# An antibody Fv against 4a-hydroxytetrahydrobiopterin dehydratase

The target was 4a-hydroxytetrahydrobiopterin dehydratase from unclassified Crocinitomicaceae.

Target sequence: MNDSELYKFLNKYNWEIIENQIYKKFIFQNFSKATKFYNLIADEADKKNHHPKVISSYNKLEVFLTTHDEEEITYKDIELGITISNLFNNNYDE

Starting Fv, with each chain numbered sequentially: VH: QVQLQQSGDDLVKPGASVKLSCKASGYIFKYYYIDWIKQRPGQGLEWIGRISPGNGKTYYNEIFKGKATLTVDISSSTAYIQLSSLSSEDSAVYFCARQRLGNTALDYWGQGTSVTVSS VL: DIQMTQSPASLSASVGETVTITCRTSGDIKNRLAWYQQKQGKSPQLLVYNANKLADGVPSRFSGSGSVTQYTLKISSLQPEDFGNYYCQHYSQSTQTFGGGTKVEIK

Predicted structure:
Amino acid sequence: MNDSELYKFLNKYNWEIIENQIYKKFIFQNFSKATKFYNLIADEADKKNHHPKVISSYNKLEVFLTTHDEEEITYKDIELGITISNLFNNNYDE
Amino acid sequence: QVQLQQSGDDLVKPGASVKLSCKASGYIFKYYYIDWIKQRPGQGLEWIGRISPGNGKTYYNEIFKGKATLTVDISSSTAYIQLSSLSSEDSAVYFCARQRLGNTALDYWGQGTSVTVSS
Amino acid sequence: DIQMTQSPASLSASVGETVTITCRTSGDIKNRLAWYQQKQGKSPQLLVYNANKLADGVPSRFSGSGSVTQYTLKISSLQPEDFGNYYCQHYSQSTQTFGGGTKVEIK
Repeated sequence: MNDSELYKFLNKYNWEIIENQIYKKFIFQNFSKATKFYNLIADEADKKNHHPKVISSYNKLEVFLTTHDEEEITYKDIELGITISNLFNNNYDE
Repeated sequence: QVQLQQSGDDLVKPGASVKLSCKASGYIFKYYYIDWIKQRPGQGLEWIGRISPGNGKTYYNEIFKGKATLTVDISSSTAYIQLSSLSSEDSAVYFCARQRLGNTALDYWGQGTSVTVSS
Repeated sequence: DIQMTQSPASLSASVGETVTITCRTSGDIKNRLAWYQQKQGKSPQLLVYNANKLADGVPSRFSGSGSVTQYTLKISSLQPEDFGNYYCQHYSQSTQTFGGGTKVEIK
């Protein structure tokens, strides 16, 4: 995967790169909604056999994606990032 | 074009401090780790540490803790290394280098800054 | 910390020859290794990352191989612009370690 393709994903879905991982922070109305979204992420991660690092802080989820086995960001990260973004837009978009 | 432009060479006295700069251009500065590497005359490369500009988080080689301090200024796309309590062992060329996107290998290097510590 | 031993310390070769440089580690680094070239008075340049992946713009006469604790950089058909110093570096832990370097001289 080249940098141009990664930049297109970052711009289209409003992700960024922190500590060599693609990253996005999601903010919810309350803890219950954040928890439900985490469970949606977990279900998709298991289906793809690819899992994020997630930091949960009350109504906020910070999601980090990288491919640890390959020591780089791969298409697996982008595919799950797109899936997570679509889950948010479809279930929590205003 | 990706470029890392380092500050000019420095002649400093023992016990002093020095702050070296590394100005980045041609890419999105906050997305890439910046590493710092020391090379004494005629010697090999020694890793000092790295900084994530996106959140300011640093990692140091243990032997440089207390000697080197890494910082960034996002608005100017500039990374800094401050070297304290300088001694003759600190005389070297200091490089900044950028990690590959999502990978720890160093794909672009600055030209180096020579620091000479003399009494 | 994982130690790196790079060999040979120096070598001399003629243009057109094939040379190899070896980096050995004290523990498994899981292919998290890069090779750099440094010409006299210049900054290092990345040749290979993750043991066997060629960096952009690097000629195909350079190749990396190896696994676990032993890694090799191969330069096929040595060119005049290839002389200089070569370093391996591992990044399998938070502390990064460079090999001691190999000076490649043209006969």

All structures here were modeled, so every effect on binding is a prediction, not a measurement.

## The CDR loops

The first step put isoleucine in place of VH Tyr31, in CDR-H1, and was predicted to be harmful. Neither the starting design nor this variant had a reliable binding pose, so no contact could explain the difference. The starting design remained the incumbent.

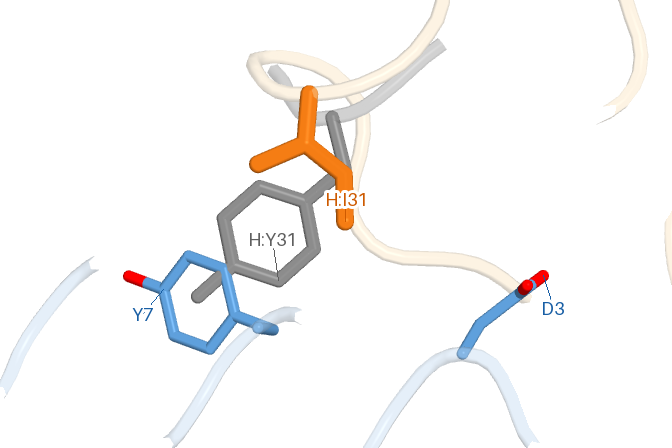
Isoleucine in place of VH Tyr31 near target Asp3 and Tyr7, with the superposed old side chain gray, the new one orange and target residues blue. These views use one predicted model apiece and draw its polar contacts as dashes; the text counts only contacts that most of the models share.

Phenylalanine in place of VH Tyr31, with glutamate in place of VH Gly102 in CDR-H3, was disfavored by the calculation. The pose stayed uncertain, and the lost hydroxyl could not be judged apart from the added charge.

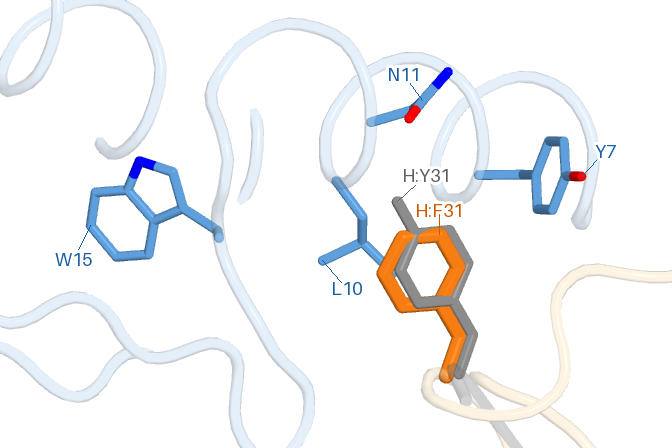
Phenylalanine in place of VH Tyr31, with target Tyr7, Leu10, Asn11 and Trp15.

Next came glutamine in place of VH Tyr31 and tyrosine in place of VH Arg100, a pair predicted to be harmful. It moved an aromatic side chain from CDR-H1 to CDR-H3 and removed a positive charge, without yielding a dependable complex.

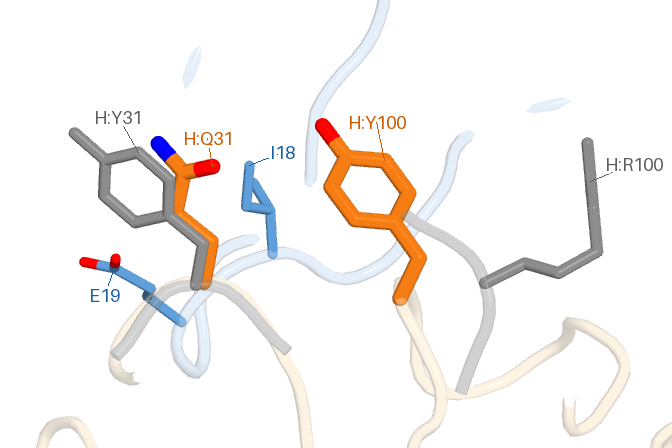
Glutamine in place of VH Tyr31 and tyrosine in place of VH Arg100, with target Ile18 and Glu19.

The calculation disfavored aspartate in place of VH Tyr32. A small acid in CDR-H1 may have been a poor match for this acidic target, but there was no trustworthy pose to confirm that.

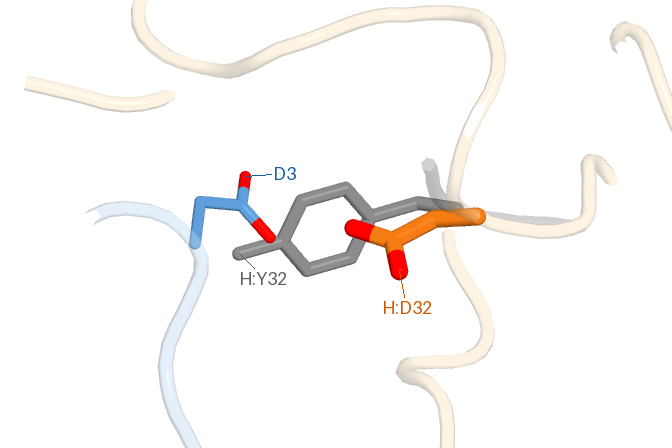
Aspartate in place of VH Tyr32, with target Asp3.

Alanine in place of VH Ile28, together with lysine in place of VH Asn55 in CDR-H2, was predicted to be harmful. The binding mode remained unresolved, and neither substitution could be singled out.

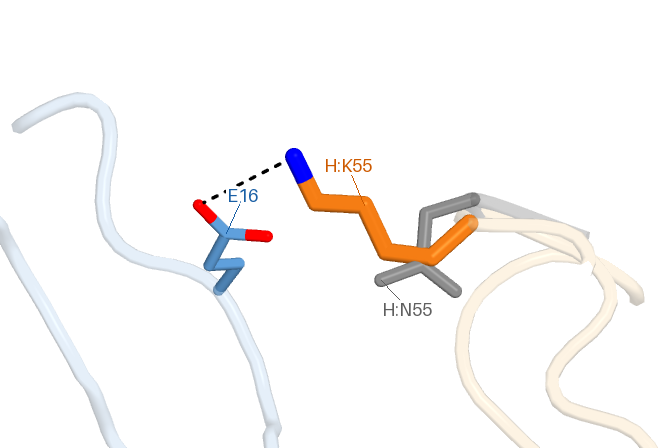
Lysine in place of VH Asn55, with target Glu16.

A step combining threonine in place of VH Ile28 with glutamate in place of VL Tyr91, in CDR-L3, was disfavored. Both substitutions made the loops more polar, and the model still could not place the Fv with confidence.

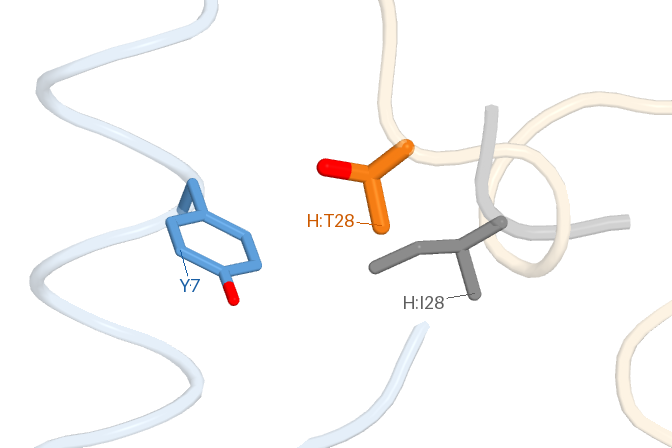
Threonine in place of VH Ile28, with target Tyr7.

Isoleucine in place of VH Arg100 was predicted to be harmful. This removed a positive charge from CDR-H3, though with the pose still unsettled the cause was unknown.

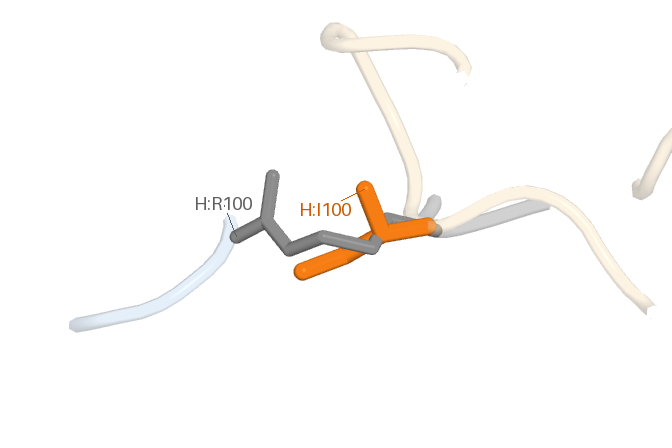
Isoleucine in place of VH Arg100, with no target residue close enough to draw.

Phenylalanine in place of VH Tyr32 was favored by the calculation and gave a new incumbent. The Fv now had a credible pose, in which VH Phe32 only grazed Tyr7 on a target helix. So light a contact hardly explained the gain. Since phenylalanine outdid both tyrosine and aspartate, a nonpolar ring may simply have suited the loop better.

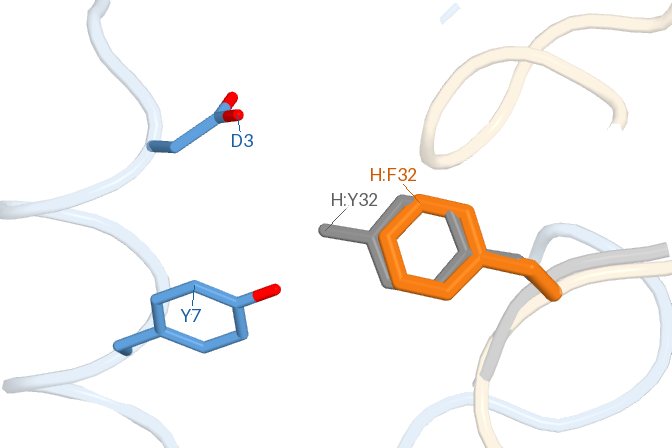
Phenylalanine in place of VH Tyr32, with target Asp3 and Tyr7.

## Around target Glu19, Asn20 and Glu71

Phenylalanine in place of VH Tyr33 and glycine in place of VH Asn103 were jointly predicted to be helpful, and both were carried forward. The CDR-H1 ring lay against the target loop at Glu19 and Asn20 with or without its hydroxyl. VH Asn103 had hydrogen-bonded to the backbone of target Glu71, whereas the glycine bonded through its own backbone to target Asn20, perhaps because the missing side chain let CDR-H3 come closer.

The gain came despite the loss of salt bridges from VH Lys57 to target Glu19, which it now only rested against, and from VL Lys53 to target Glu72. Neither substitution could be credited alone.

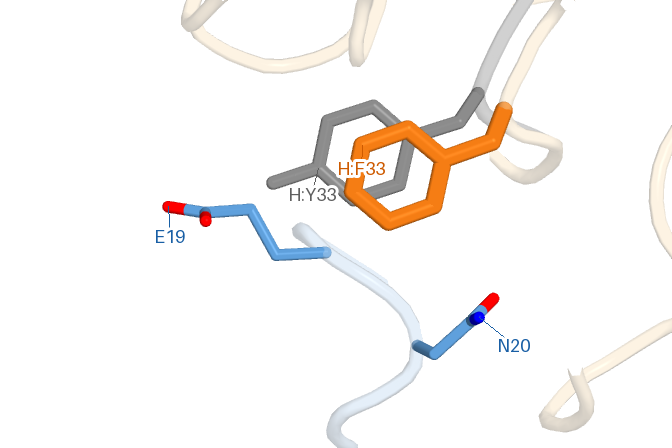
Phenylalanine in place of VH Tyr33, with target Glu19 and Asn20.

Aspartate in place of VH Thr104, in CDR-H3, was strongly disfavored. The threonine had just brushed target Asn20 and Glu71, yet the variant lost its reliable pose altogether. A carboxylate this near the acidic stretch from target Asp69 to Glu72 was probably repelled.

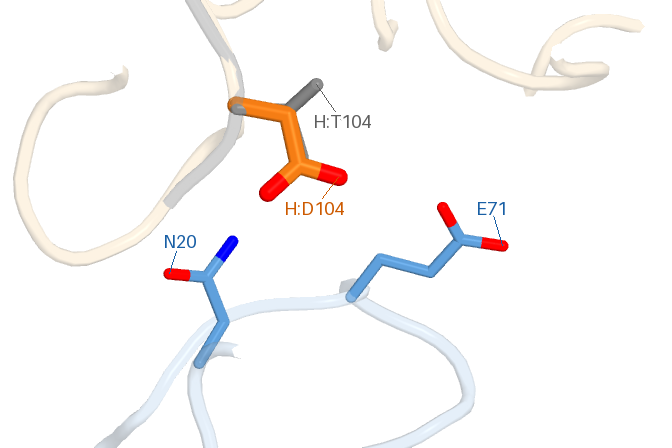
Aspartate in place of VH Thr104, superposed beside target Asn20 and Glu71.

Arginine in place of VH Lys57, in CDR-H2, was predicted to be helpful and joined the incumbent. The lysine had only leaned on target Glu19, while the arginine kept that contact and added a salt bridge, plausibly because its longer reach and flat guanidinium suited the carboxylate. VH Tyr59 also settled against Glu19, and VH Arg100 gained a salt bridge to target Glu71 and a hydrogen bond to its backbone.

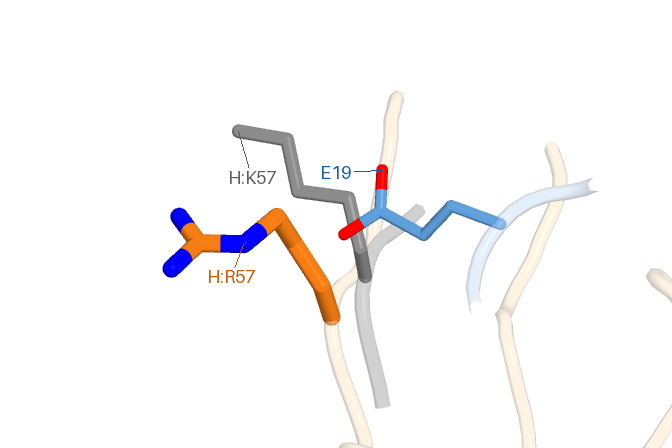
Arginine in place of VH Lys57, with target Glu19.

## Target His68 to Ile73 and the patch around Tyr7

The calculation disfavored lysine in place of VL Arg32, in CDR-L1. The arginine had hydrogen-bonded to the backbone of target His68 and lain against Glu71. The lysine bonded to the backbone of target Glu70 instead, touching both Glu70 and Glu71.

New hydrogen bonds joined VH Gly102 to target Ile73, backbone to backbone, and VL Asn50 to target Glu72. However, VH Arg100 lost both its links to target Glu71, and VH Thr104 lost its backbone bond there. Keeping the charge was evidently not enough.

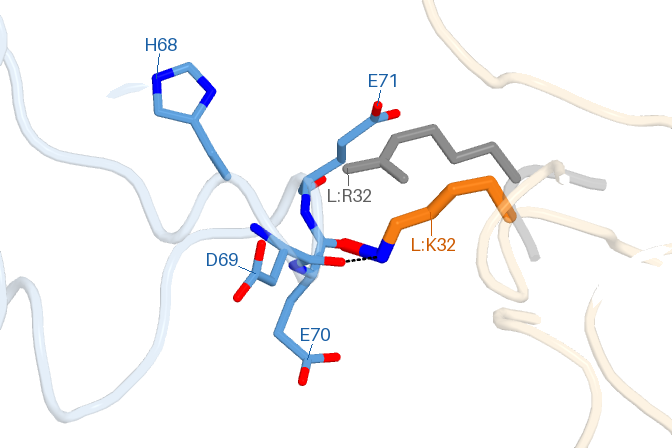
Lysine in place of VL Arg32, with target His68, Asp69, Glu70 and Glu71.

Asparagine in place of VH Tyr31, paired with tyrosine in place of VH Phe32, was predicted to be very harmful. VH Tyr31 had nestled against target Tyr7, Leu10, Glu16 and Ile17, where helix meets strand, while VH Phe32 had skimmed Tyr7. No convincing pose survived. The step both removed a well-packed ring and undid an earlier gain, so the blame could not be divided.

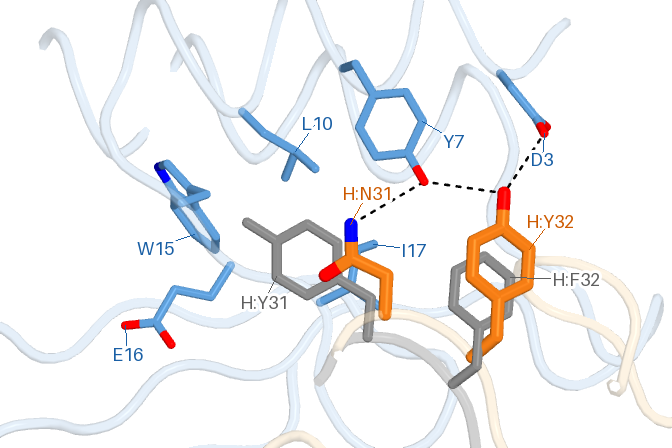
Asparagine in place of VH Tyr31 and tyrosine in place of VH Phe32, with target Tyr7, Leu10, Glu16 and Ile17.

Alanine in place of VH Pro53 and asparagine in place of VH Thr104 were disfavored as a pair. Position 53, in CDR-H2, made no lasting target contact with either residue. The threonine had hydrogen-bonded to target Glu71 through both backbone and side chain, whereas the asparagine bonded only to that residue's backbone.

VH Asn55 shifted from target Ile18 to Glu19, VH Tyr59 stopped packing against Glu19, and VH Arg100 lost its bond to the Glu71 backbone. New bonds to the backbone at target Asp69 and Ile73 apparently did not compensate.

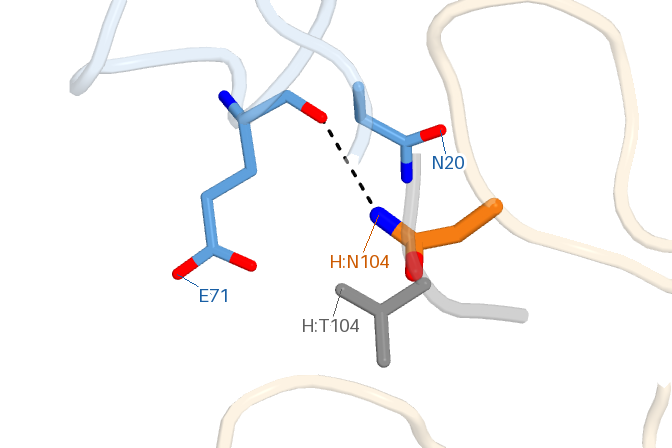
Asparagine in place of VH Thr104, with target Asn20 and Glu71.

Serine in place of VL Asn50, in CDR-L2, was predicted to be harmful. The asparagine had hydrogen-bonded to the backbone of target Glu70, while the serine, presumably too short, made only glancing contact with Glu72. CDR-H3 rearranged as well: VH Arg100 let go of target Glu71, VH Thr104 changed its bonding to that residue, and VH Gly102 bonded to target Ile73.

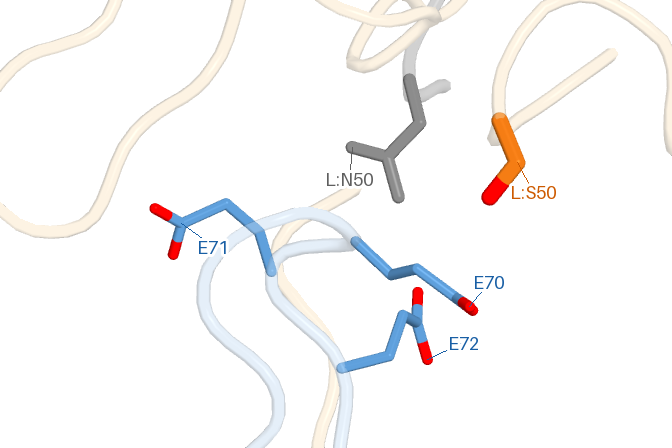
Serine in place of VL Asn50, with target Glu70, Glu71 and Glu72.

Tyrosine in place of VL Gln96, in CDR-L3, was disfavored by the calculation. Neither side chain touched the target consistently, so the effect was probably indirect, perhaps through the packing between VH and VL. VH Arg100 and the backbone of VH Thr104 lost their hold on target Glu71. VL Arg32 picked up a salt bridge to it, and hydrogen bonds formed to target Glu72 and Ile73, seemingly without making up the difference.

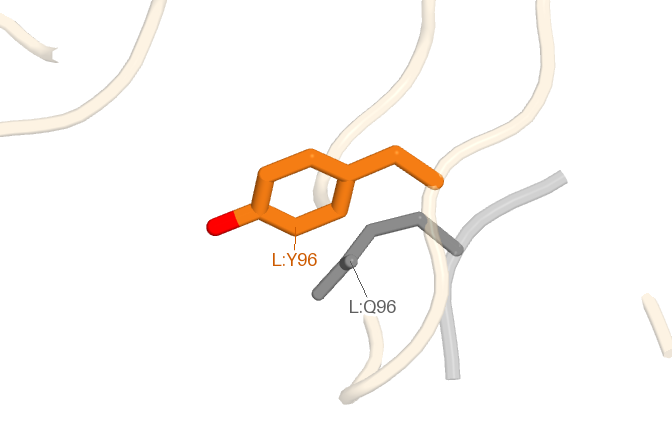
Tyrosine in place of VL Gln96, with no target residue close enough to draw.

On its own, asparagine in place of VH Thr104 was predicted to be harmful. Again a single bond to the backbone of target Glu71 replaced the threonine's two-point grip. VH Arg100 lost its links to Glu71 and VL Asn50 its bond to target Glu70, although contacts appeared at target Glu19, Asp69 and Ile73. The neutral amide cost less than aspartate had earlier, suggesting that both charge and shape mattered here.

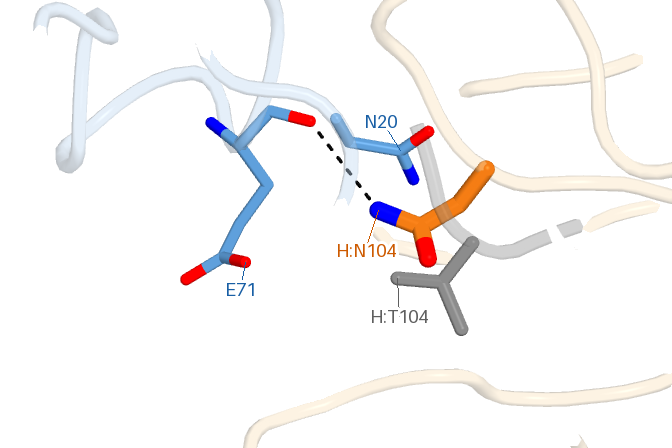
Asparagine alone in place of VH Thr104, with target Asn20 and Glu71.

The calculation strongly disfavored asparagine alone in place of VH Tyr31. Where the ring had spanned target Tyr7, Leu10, Glu16 and Ile17, the small amide reached only Ile17, and VH Arg100 lost its salt bridge to target Glu71. This substitution was therefore damaging even with VH Phe32 retained, most likely because it left a largely hydrophobic patch uncovered.

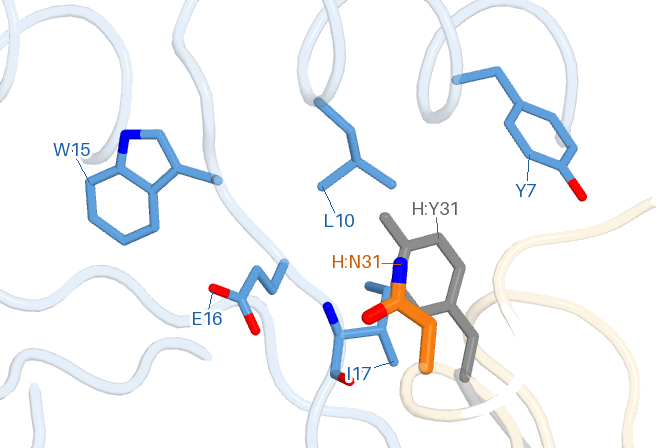
Asparagine alone in place of VH Tyr31, with target Tyr7, Leu10, Trp15, Glu16 and Ile17.

## The interface as a whole

The best design carried VH Phe32, Phe33, Arg57 and Gly103, with VL unchanged. It had a confidently modeled interface and was strongly favored over the starting design.

Final Fv: VH: QVQLQQSGDDLVKPGASVKLSCKASGYIFKYFFIDWIKQRPGQGLEWIGRISPGNGRTYYNEIFKGKATLTVDISSSTAYIQLSSLSSEDSAVYFCARQRLGGTALDYWGQGTSVTVSS VL: DIQMTQSPASLSASVGETVTITCRTSGDIKNRLAWYQQKQGKSPQLLVYNANKLADGVPSRFSGSGSVTQYTLKISSLQPEDFGNYYCQHYSQSTQTFGGGTKVEIK

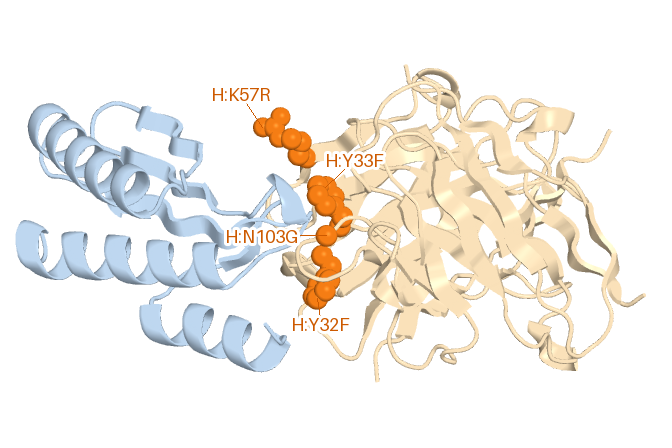
The final complex, with the target pale blue, the binder pale orange and the side chains that differ from the start as orange spheres.

The predictions favored covering the target's Tyr7, Leu10 and Ile17 with large, mostly nonpolar side chains. VH Tyr31 was central, and no variant that replaced it was favored. VH Ile28 and Leu101 also lay against target Tyr7, and phenylalanine was preferred at VH position 32.

At target Glu19, the calculation preferred arginine to lysine at VH position 57, supported by hydrogen bonds from VH Asn55 and Tyr59. Target Asn20 was met by the ring of VH Phe33 and by bonds from VH Gln99 and the Gly103 backbone.

Along target His68 to Glu72, the predictions favored positive charges and well-placed hydrogen bonds. VH Arg100 formed salt bridges to Glu71 and Glu72, and VL Lys53 to Glu72. VH Thr104 and VL Tyr91 held Glu71, while VL Arg32 and Asn50 reached the target backbone.

The calculation argued most strongly against an acid at VH position 104 or a small polar residue at VH position 31. Even conservative substitutions near the acidic stretch were disfavored, repeatedly alongside a loosened link between VH Arg100 and target Glu71.